User: The target is a MarR family transcriptional regulator from Novosphingobium.

Target sequence: MHRHRPELLPAPSRRIIMGMTKPAAITLLAWDRLLDAGARAMRAARRELKRAGLPPLEWYDILAAIDRRGPGRPRDLQAYLGIEQYNLSRLLSRMERAGLVTIMPCPGDARGQIVDLTPAGREQRAAMWPAYSTAIHHTMESRLDSDERIQLAGMLEKVA

Starting minibinder: MGKALSLKEIKKEVERYGRRRERAKKAGKKLPSRAALDKAIAYARYYWKNGKPGERKEILKIIKKLPPEMRKFMLKELSRLR

Co-folded model of the target and the binder:
């Protein structure tokens, strides 16, 4: 899954940035491995959820994020999840129709909205956890020992 | 979009649901869905999370006056917040 777009190299903008913009080869390798591993982890999670007849991974991520953060603005949720506004709005609409979230006017700001989990949405996320955790086991715990997982978490925190 | 619920309106909605539930229980009928409370619960949680001490006190007063089953339910929903 490699990108081959050399004609899209960024144009230089400043002398200092130009001189420091090219990453080292080992940095590029680590970058590629991070993206590949992330994609594989997400595919495993999607597969386990689908095999169990459960909602899509995107719904799990949204439910988990709202569960952790509590009621809040969709814009803040979008920033937290790092997804496009159109995609989040569409997903929230579908999840509201399914009774898993509720979208309401924001107190003190009639033009704004807040979103929260319903009790059914909280139960749905909890019901998805066994399938989601199976993917974690297969992609991480079966392949890395405890020390390696600690080291990986520490390194990923530095770049998060 | 409609209007955000005030604490007074949240109280009214929760008490209304509680009475409907008790009537259905006594009549041996199907209990009303808790989904009817989803917005009231969400607003209570919003005020609890973002509220000033006076707002939290008002929420607790509302909850204390509820029937025991409803009181446990509402407290559980609030306790899930940090």

Expert: All structures and binding outcomes discussed here are computed predictions, not measurements.

User: What does N50Y do to the binder?

Expert: It scores about level with the starting design, which remains the parent. Binder N50 has no lasting contact, whereas Y50 hydrogen-bonds to the backbone of target P71. However, binder Y46 stops packing against that proline, so the gain and loss may cancel.

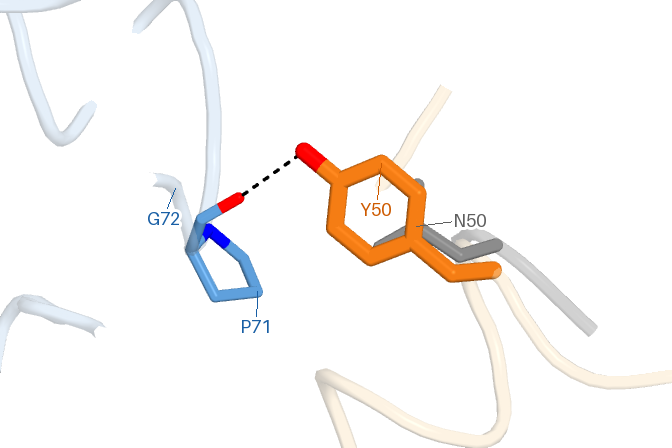
N50Y beside target P71 and G72, with the old side chain in gray, the new one in orange and target residues in blue. Dashes in these pictures mark polar contacts in a single prediction; the text follows the consensus of the predictions, so the two can differ.

User: How about E77I+L81Q?

Expert: This variant underperforms the parent in silico and is dropped. E77, in binder helix 4, forms a salt bridge with target R122 that isoleucine cannot make. Binder L81 grazes target G70 and P71, while Q81 has no stable partner. Binder K39 and R80 also lose their packing. The missing salt bridge is a plausible cause, though neither mutation is tested alone.

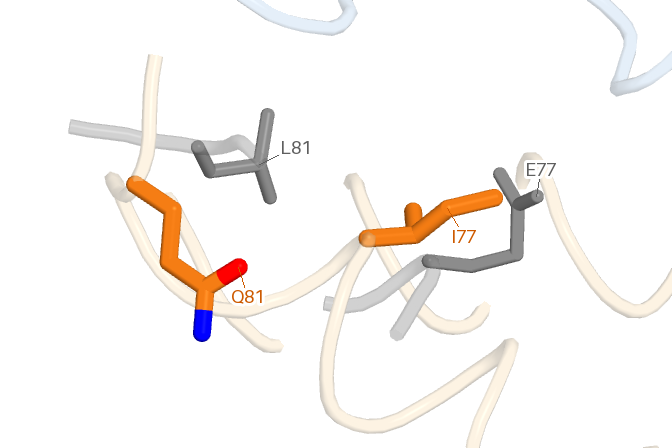
E77I+L81Q, with the old binder overlaid on the new pose and no target residue near enough to draw.

User: And D38K+A42Y+Y46V?

Expert: It is predicted to diminish binding greatly, so the parent stays. In binder helix 2, D38 normally rests on target T118, A42 on M104 and D116, and Y46 on P71, P107 and I114. The variant cannot be placed reliably, so its contacts are unknown. Crowding at position 42 and loss of the ring at 46 are both possible explanations.

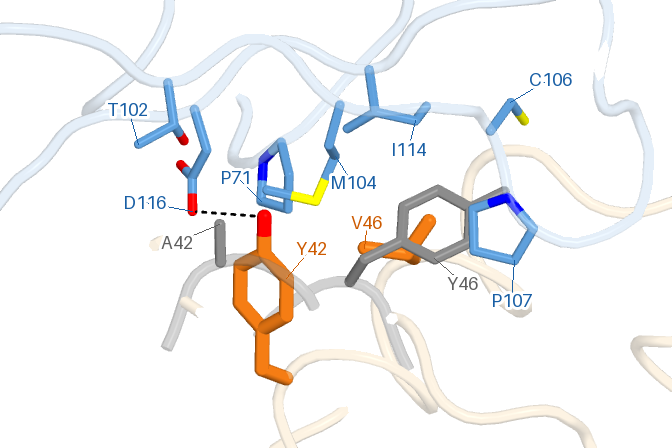
A42Y+Y46V among target residues including P71, M104, P107, I114 and D116.

User: What happens with R80Y?

Expert: It scores far above the parent and takes its place. R80, in binder helix 4, lies against target R122, putting positive charges close together. Y80 keeps the packing without the charge, and binder E77 gains contact with target P119. The benefit probably comes from replacing repulsion with an aromatic ring, a good partner for arginine's flat guanidinium group.

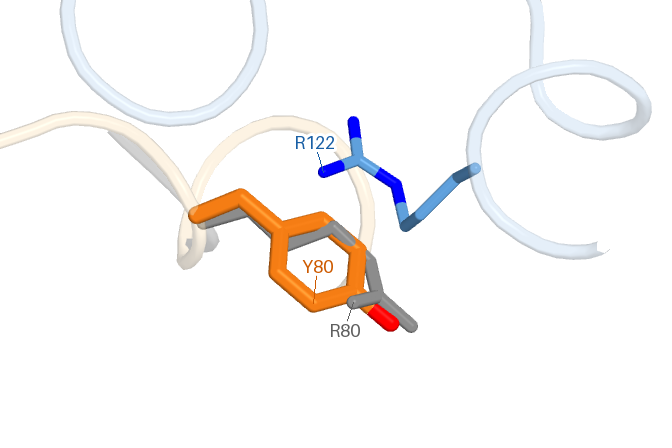
R80Y next to target R122.

User: What about R45P+Y47F+Y80I?

Expert: The variant underperforms heavily in silico and is discarded. In the parent, binder R45 forms a salt bridge with target D116 and touches P71, while binder Y47 and Y80 meet target P107 and R122, respectively. No dependable arrangement emerges for the variant. Proline cannot form that bridge and may distort helix 2, but its effect cannot be separated from the others.

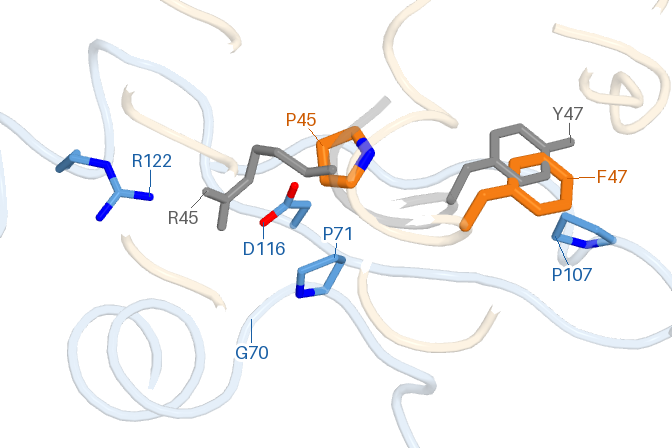
R45P+Y47F with target G70, P71, P107, D116 and R122.

User: How does I41K fare?

Expert: It scores below the parent and is not kept. I41, in binder helix 2, makes nonpolar contact with target P119. Lysine instead forms a salt bridge with target D116 and a hydrogen bond to the L117 backbone, while binder E77 also leaves P119. The new polar bonds apparently fail to repay the lost packing, perhaps because stripping water from a charge is costly.

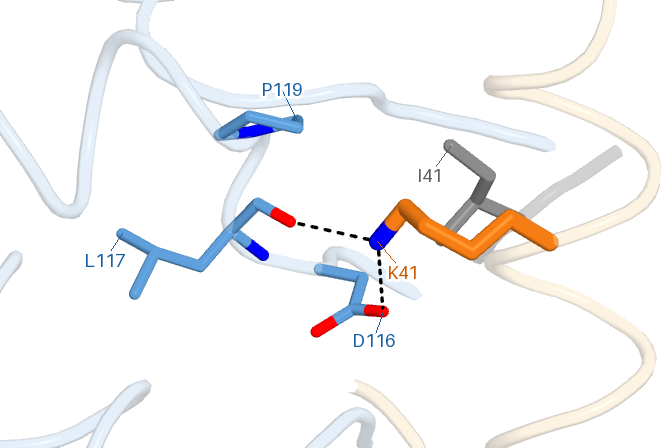
I41K near target D116, L117 and P119.

User: What is the prediction for G2S+I59L+Y80R?

Expert: Binding is predicted to diminish sharply, and the parent stands. Binder position 2 only brushes target P105 either way, and position 59 stays out of contact. Restoring R80 puts a positive charge back beside target R122, and binder I41, F73 and E77 all lose target P119. Given the result for R80Y alone, this reversal is the likeliest cause.

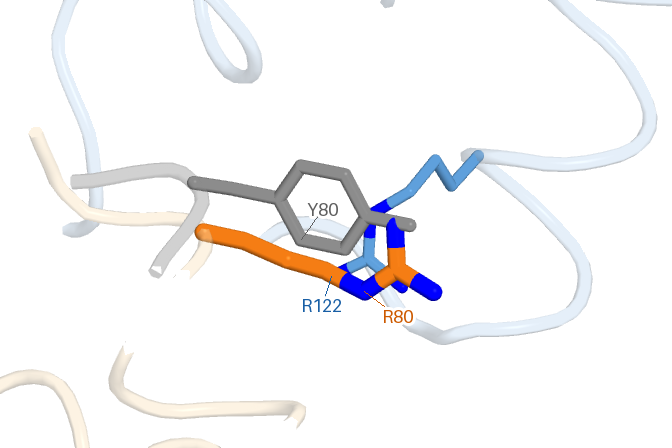
Y80R alongside target R122.

User: And K11Y+S33D+N50Y?

Expert: This combination outperforms the parent in silico, and all three mutations carry forward. Binder positions 11 and 33 have no persistent target contact before or after. N50 skims target P71, whereas Y50 hydrogen-bonds to its backbone, this time without costing binder Y46 its contact there. That may explain the gain, but N50Y alone is neutral in the starting design, so the other mutations may contribute.

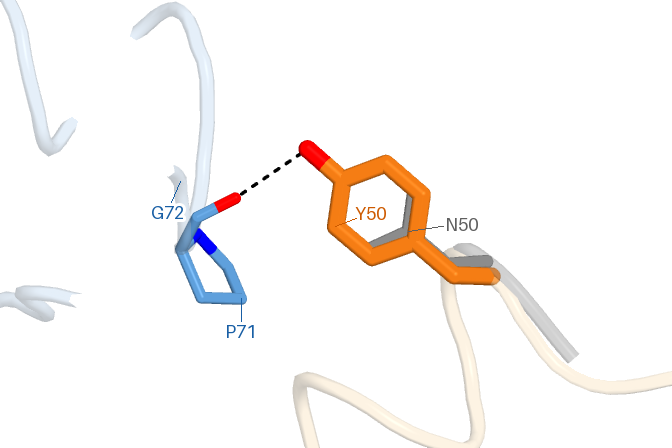
N50Y with target P71 and G72.

User: What comes of D38Y+Y43I+K49R?

Expert: It scores far below the new parent and is set aside. Binder Y38 keeps target T118 and adds P119. Binder I43 still touches target M104 and P107, but lacks tyrosine's contact with I114 and hydrogen bond to the P105 backbone. Binder R49 retains lysine's bond to the target R69 backbone, while the bond to P71 gives way to simple packing. The losses at 43 and 49 plausibly outweigh the added contact.

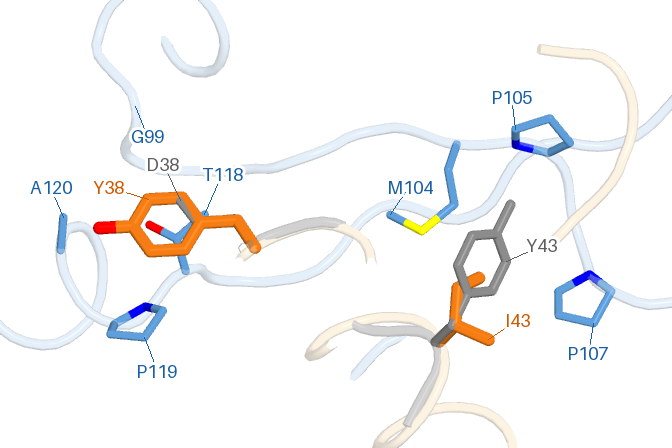
D38Y+Y43I with target residues including M104, P105, P107, T118 and P119.

User: What does R34T+A35K do?

Expert: It is predicted to boost binding, and the variant becomes the parent. Both positions lie in binder helix 2. R34 has only a glancing contact with target P119, T34 has none that lasts, and position 35 engages the target in neither form. The contacts do not explain this gain.

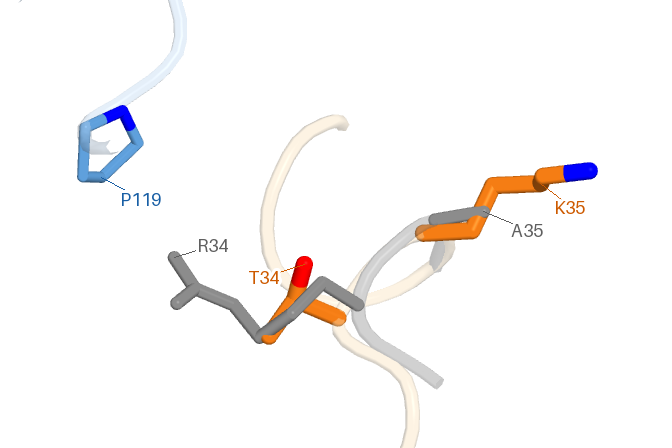
R34T+A35K shown with target P119.

User: How about I41S+Y46W?

Expert: Predicted binding is essentially unchanged, so the parent is retained. Binder W46 keeps tyrosine's contacts with target P71, P107 and I114 and extends to G72 and C106. Meanwhile, binder S41 gives up isoleucine's contact with target P119, and binder K49 loses its bond to the target P71 backbone. The broader ring may offset these losses.

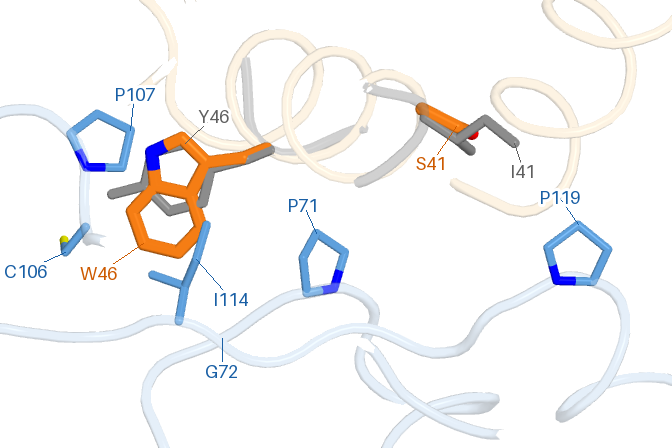
I41S+Y46W with target P71, G72, C106, P107, I114 and P119.

User: And A4W+Y47I+F73K?

Expert: This one underperforms by a wide margin in silico and is dropped. Binder A4 and Y47 lie against target P107, and binder F73 against target P119, but none of their replacements holds a contact. Binder I41, Y50 and Y80 lose their interactions too, although M1 and L81 gain some. Uncovering these prolines may shift the whole binder, with no single mutation clearly responsible.

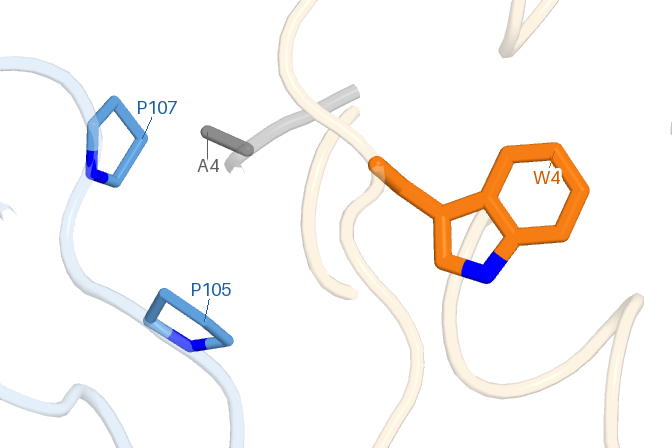
A4W with target P105 and P107.

User: What about G2S+V14F+A42S?

Expert: It scores below the parent, which stays. Binder position 2 still just grazes target P105, and position 14 remains out of contact. Binder S42 keeps alanine's packing on target M104 and D116, adds T102, and hydrogen-bonds to T102 and D116. Binder K39 also gains target M104. These additions do not explain the decline; the site may prefer alanine, or F14 may disturb the binder's fold.

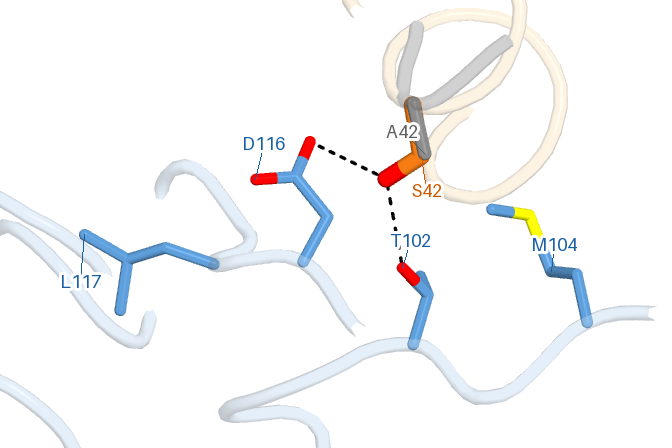
A42S among target T102, M104, D116 and L117.

User: How does D38A+F73W+L81M compare?

Expert: It is predicted to diminish binding substantially and is not carried forward. Binder positions 38 and 73 still meet target T118 and P119, respectively. Binder M81 settles against target P71, which leucine only skims, and binder K39 gains target M104. Nothing in these contacts accounts for so large a drop.

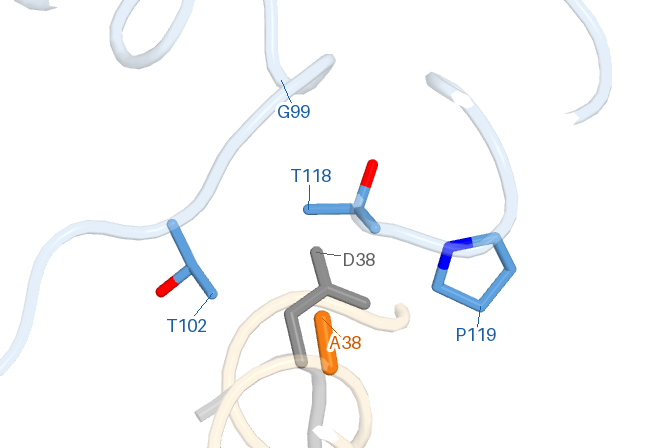
D38A near target G99, T102, T118 and P119.

User: What happens with K49I+Y50V+Y80R?

Expert: The variant scores well below the parent, a large loss, and is rejected. Binder K49 and Y50 donate hydrogen bonds to the target backbone, K49 at R69 and both at P71. Their nonpolar replacements cannot: I49 merely lies against target G70 and P71, and V50 disengages. Binder R80 leaves target R122 to bond with the backbone of D67 and R68, while binder I41 and F73 lose target P119. Several of these changes probably contribute.

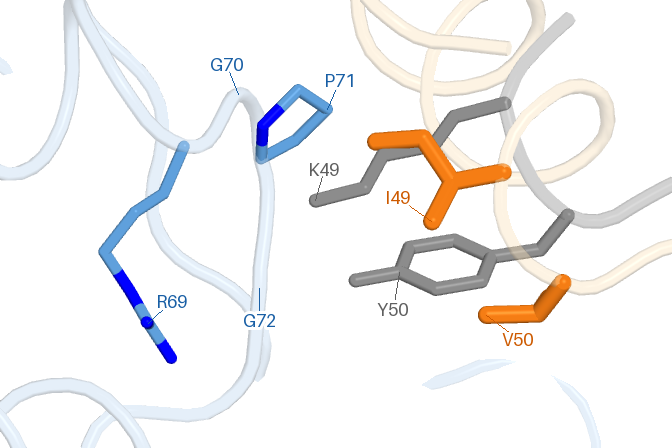
K49I+Y50V beside target R69, G70, P71 and G72.

User: And R45S+Y80D?

Expert: In silico it underperforms severely, leaving the parent in place. Binder S45 still touches target P71, but loses arginine's salt bridge with target D116. Binder D80 trades aromatic packing on target R122 for a salt bridge. Although the charges around R122 look better matched, that seems insufficient to replace the D116 bridge, the tyrosine ring, or both.

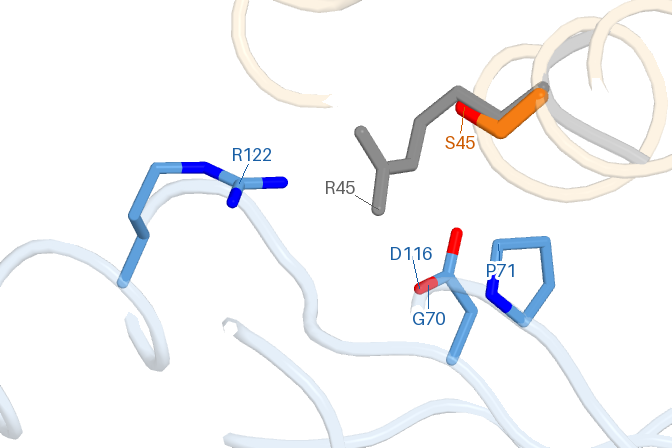
R45S with target G70, P71, D116 and R122.

User: What does K3V+A42V do?

Expert: It scores far below the parent and is not adopted. Binder V3 loses lysine's faint contact with target P105. Binder V42 keeps target D116 but exchanges M104 for T102 and I114. Binder K39 picks up target M104, while binder Y46 loses target P71. Branched valine may crowd the site and displace helix 2, which would fit the declines with serine and tyrosine here, though each comes with other mutations.

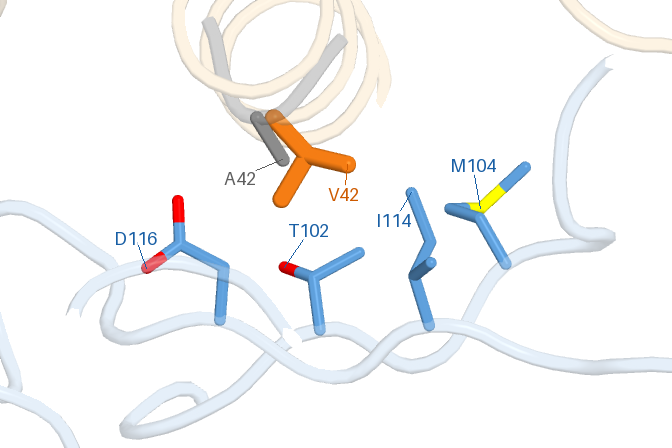
A42V among target T102, M104, I114 and D116.

User: Which design comes out best overall?

Expert: The current parent, carrying K11Y+S33D+R34T+A35K+N50Y+R80Y, scores far above the start and has a confidently predicted interface.

Its sequence: MGKALSLKEIYKEVERYGRRRERAKKAGKKLPDTKALDKAIAYARYYWKYGKPGERKEILKIIKKLPPEMRKFMLKELSYLR

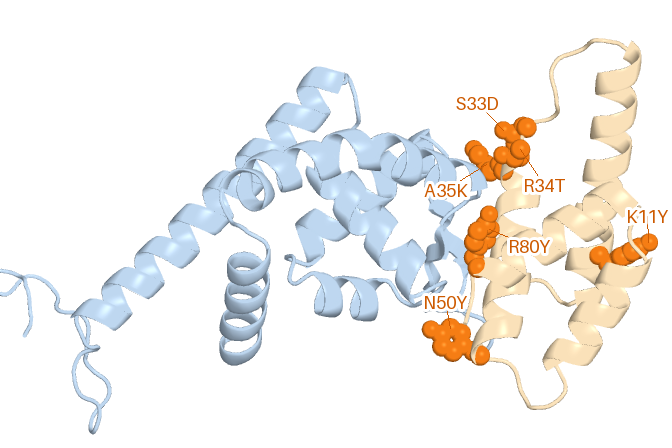
The whole final complex, with the target pale blue, the binder pale orange and side chains that differ from the start as orange spheres.

User: What does this target want from a binder?

Expert: The predictions favor a helix laid against the target's strands and proline-rich loops. At its center, small binder A42 fits against target M104 and D116, and binder R45 pairs with D116. Aromatic binder residues Y43, Y46 and Y47 cover target P107, with Y43 and Y46 also reaching I114; tryptophan may be tolerated at 46. Binder Y43, K49 and Y50 supply hydrogen bonds to the target backbone at P105, R69 and P71.

Nearby, the models favor nonpolar binder I41 and F73 against target P119, and acidic E77 with aromatic Y80 against target R122. Tyrosine over arginine at 80 and isoleucine over lysine at 41 are the best-supported choices, since single mutations isolate them. The other preferences are inferred from combined mutations.

The predictions argue against positive charge at binder 41 or 80, larger side chains at 42, and replacements that uncover the target's prolines or remove the existing salt bridges and backbone hydrogen bonds. Extra contacts alone do not reliably improve predicted binding.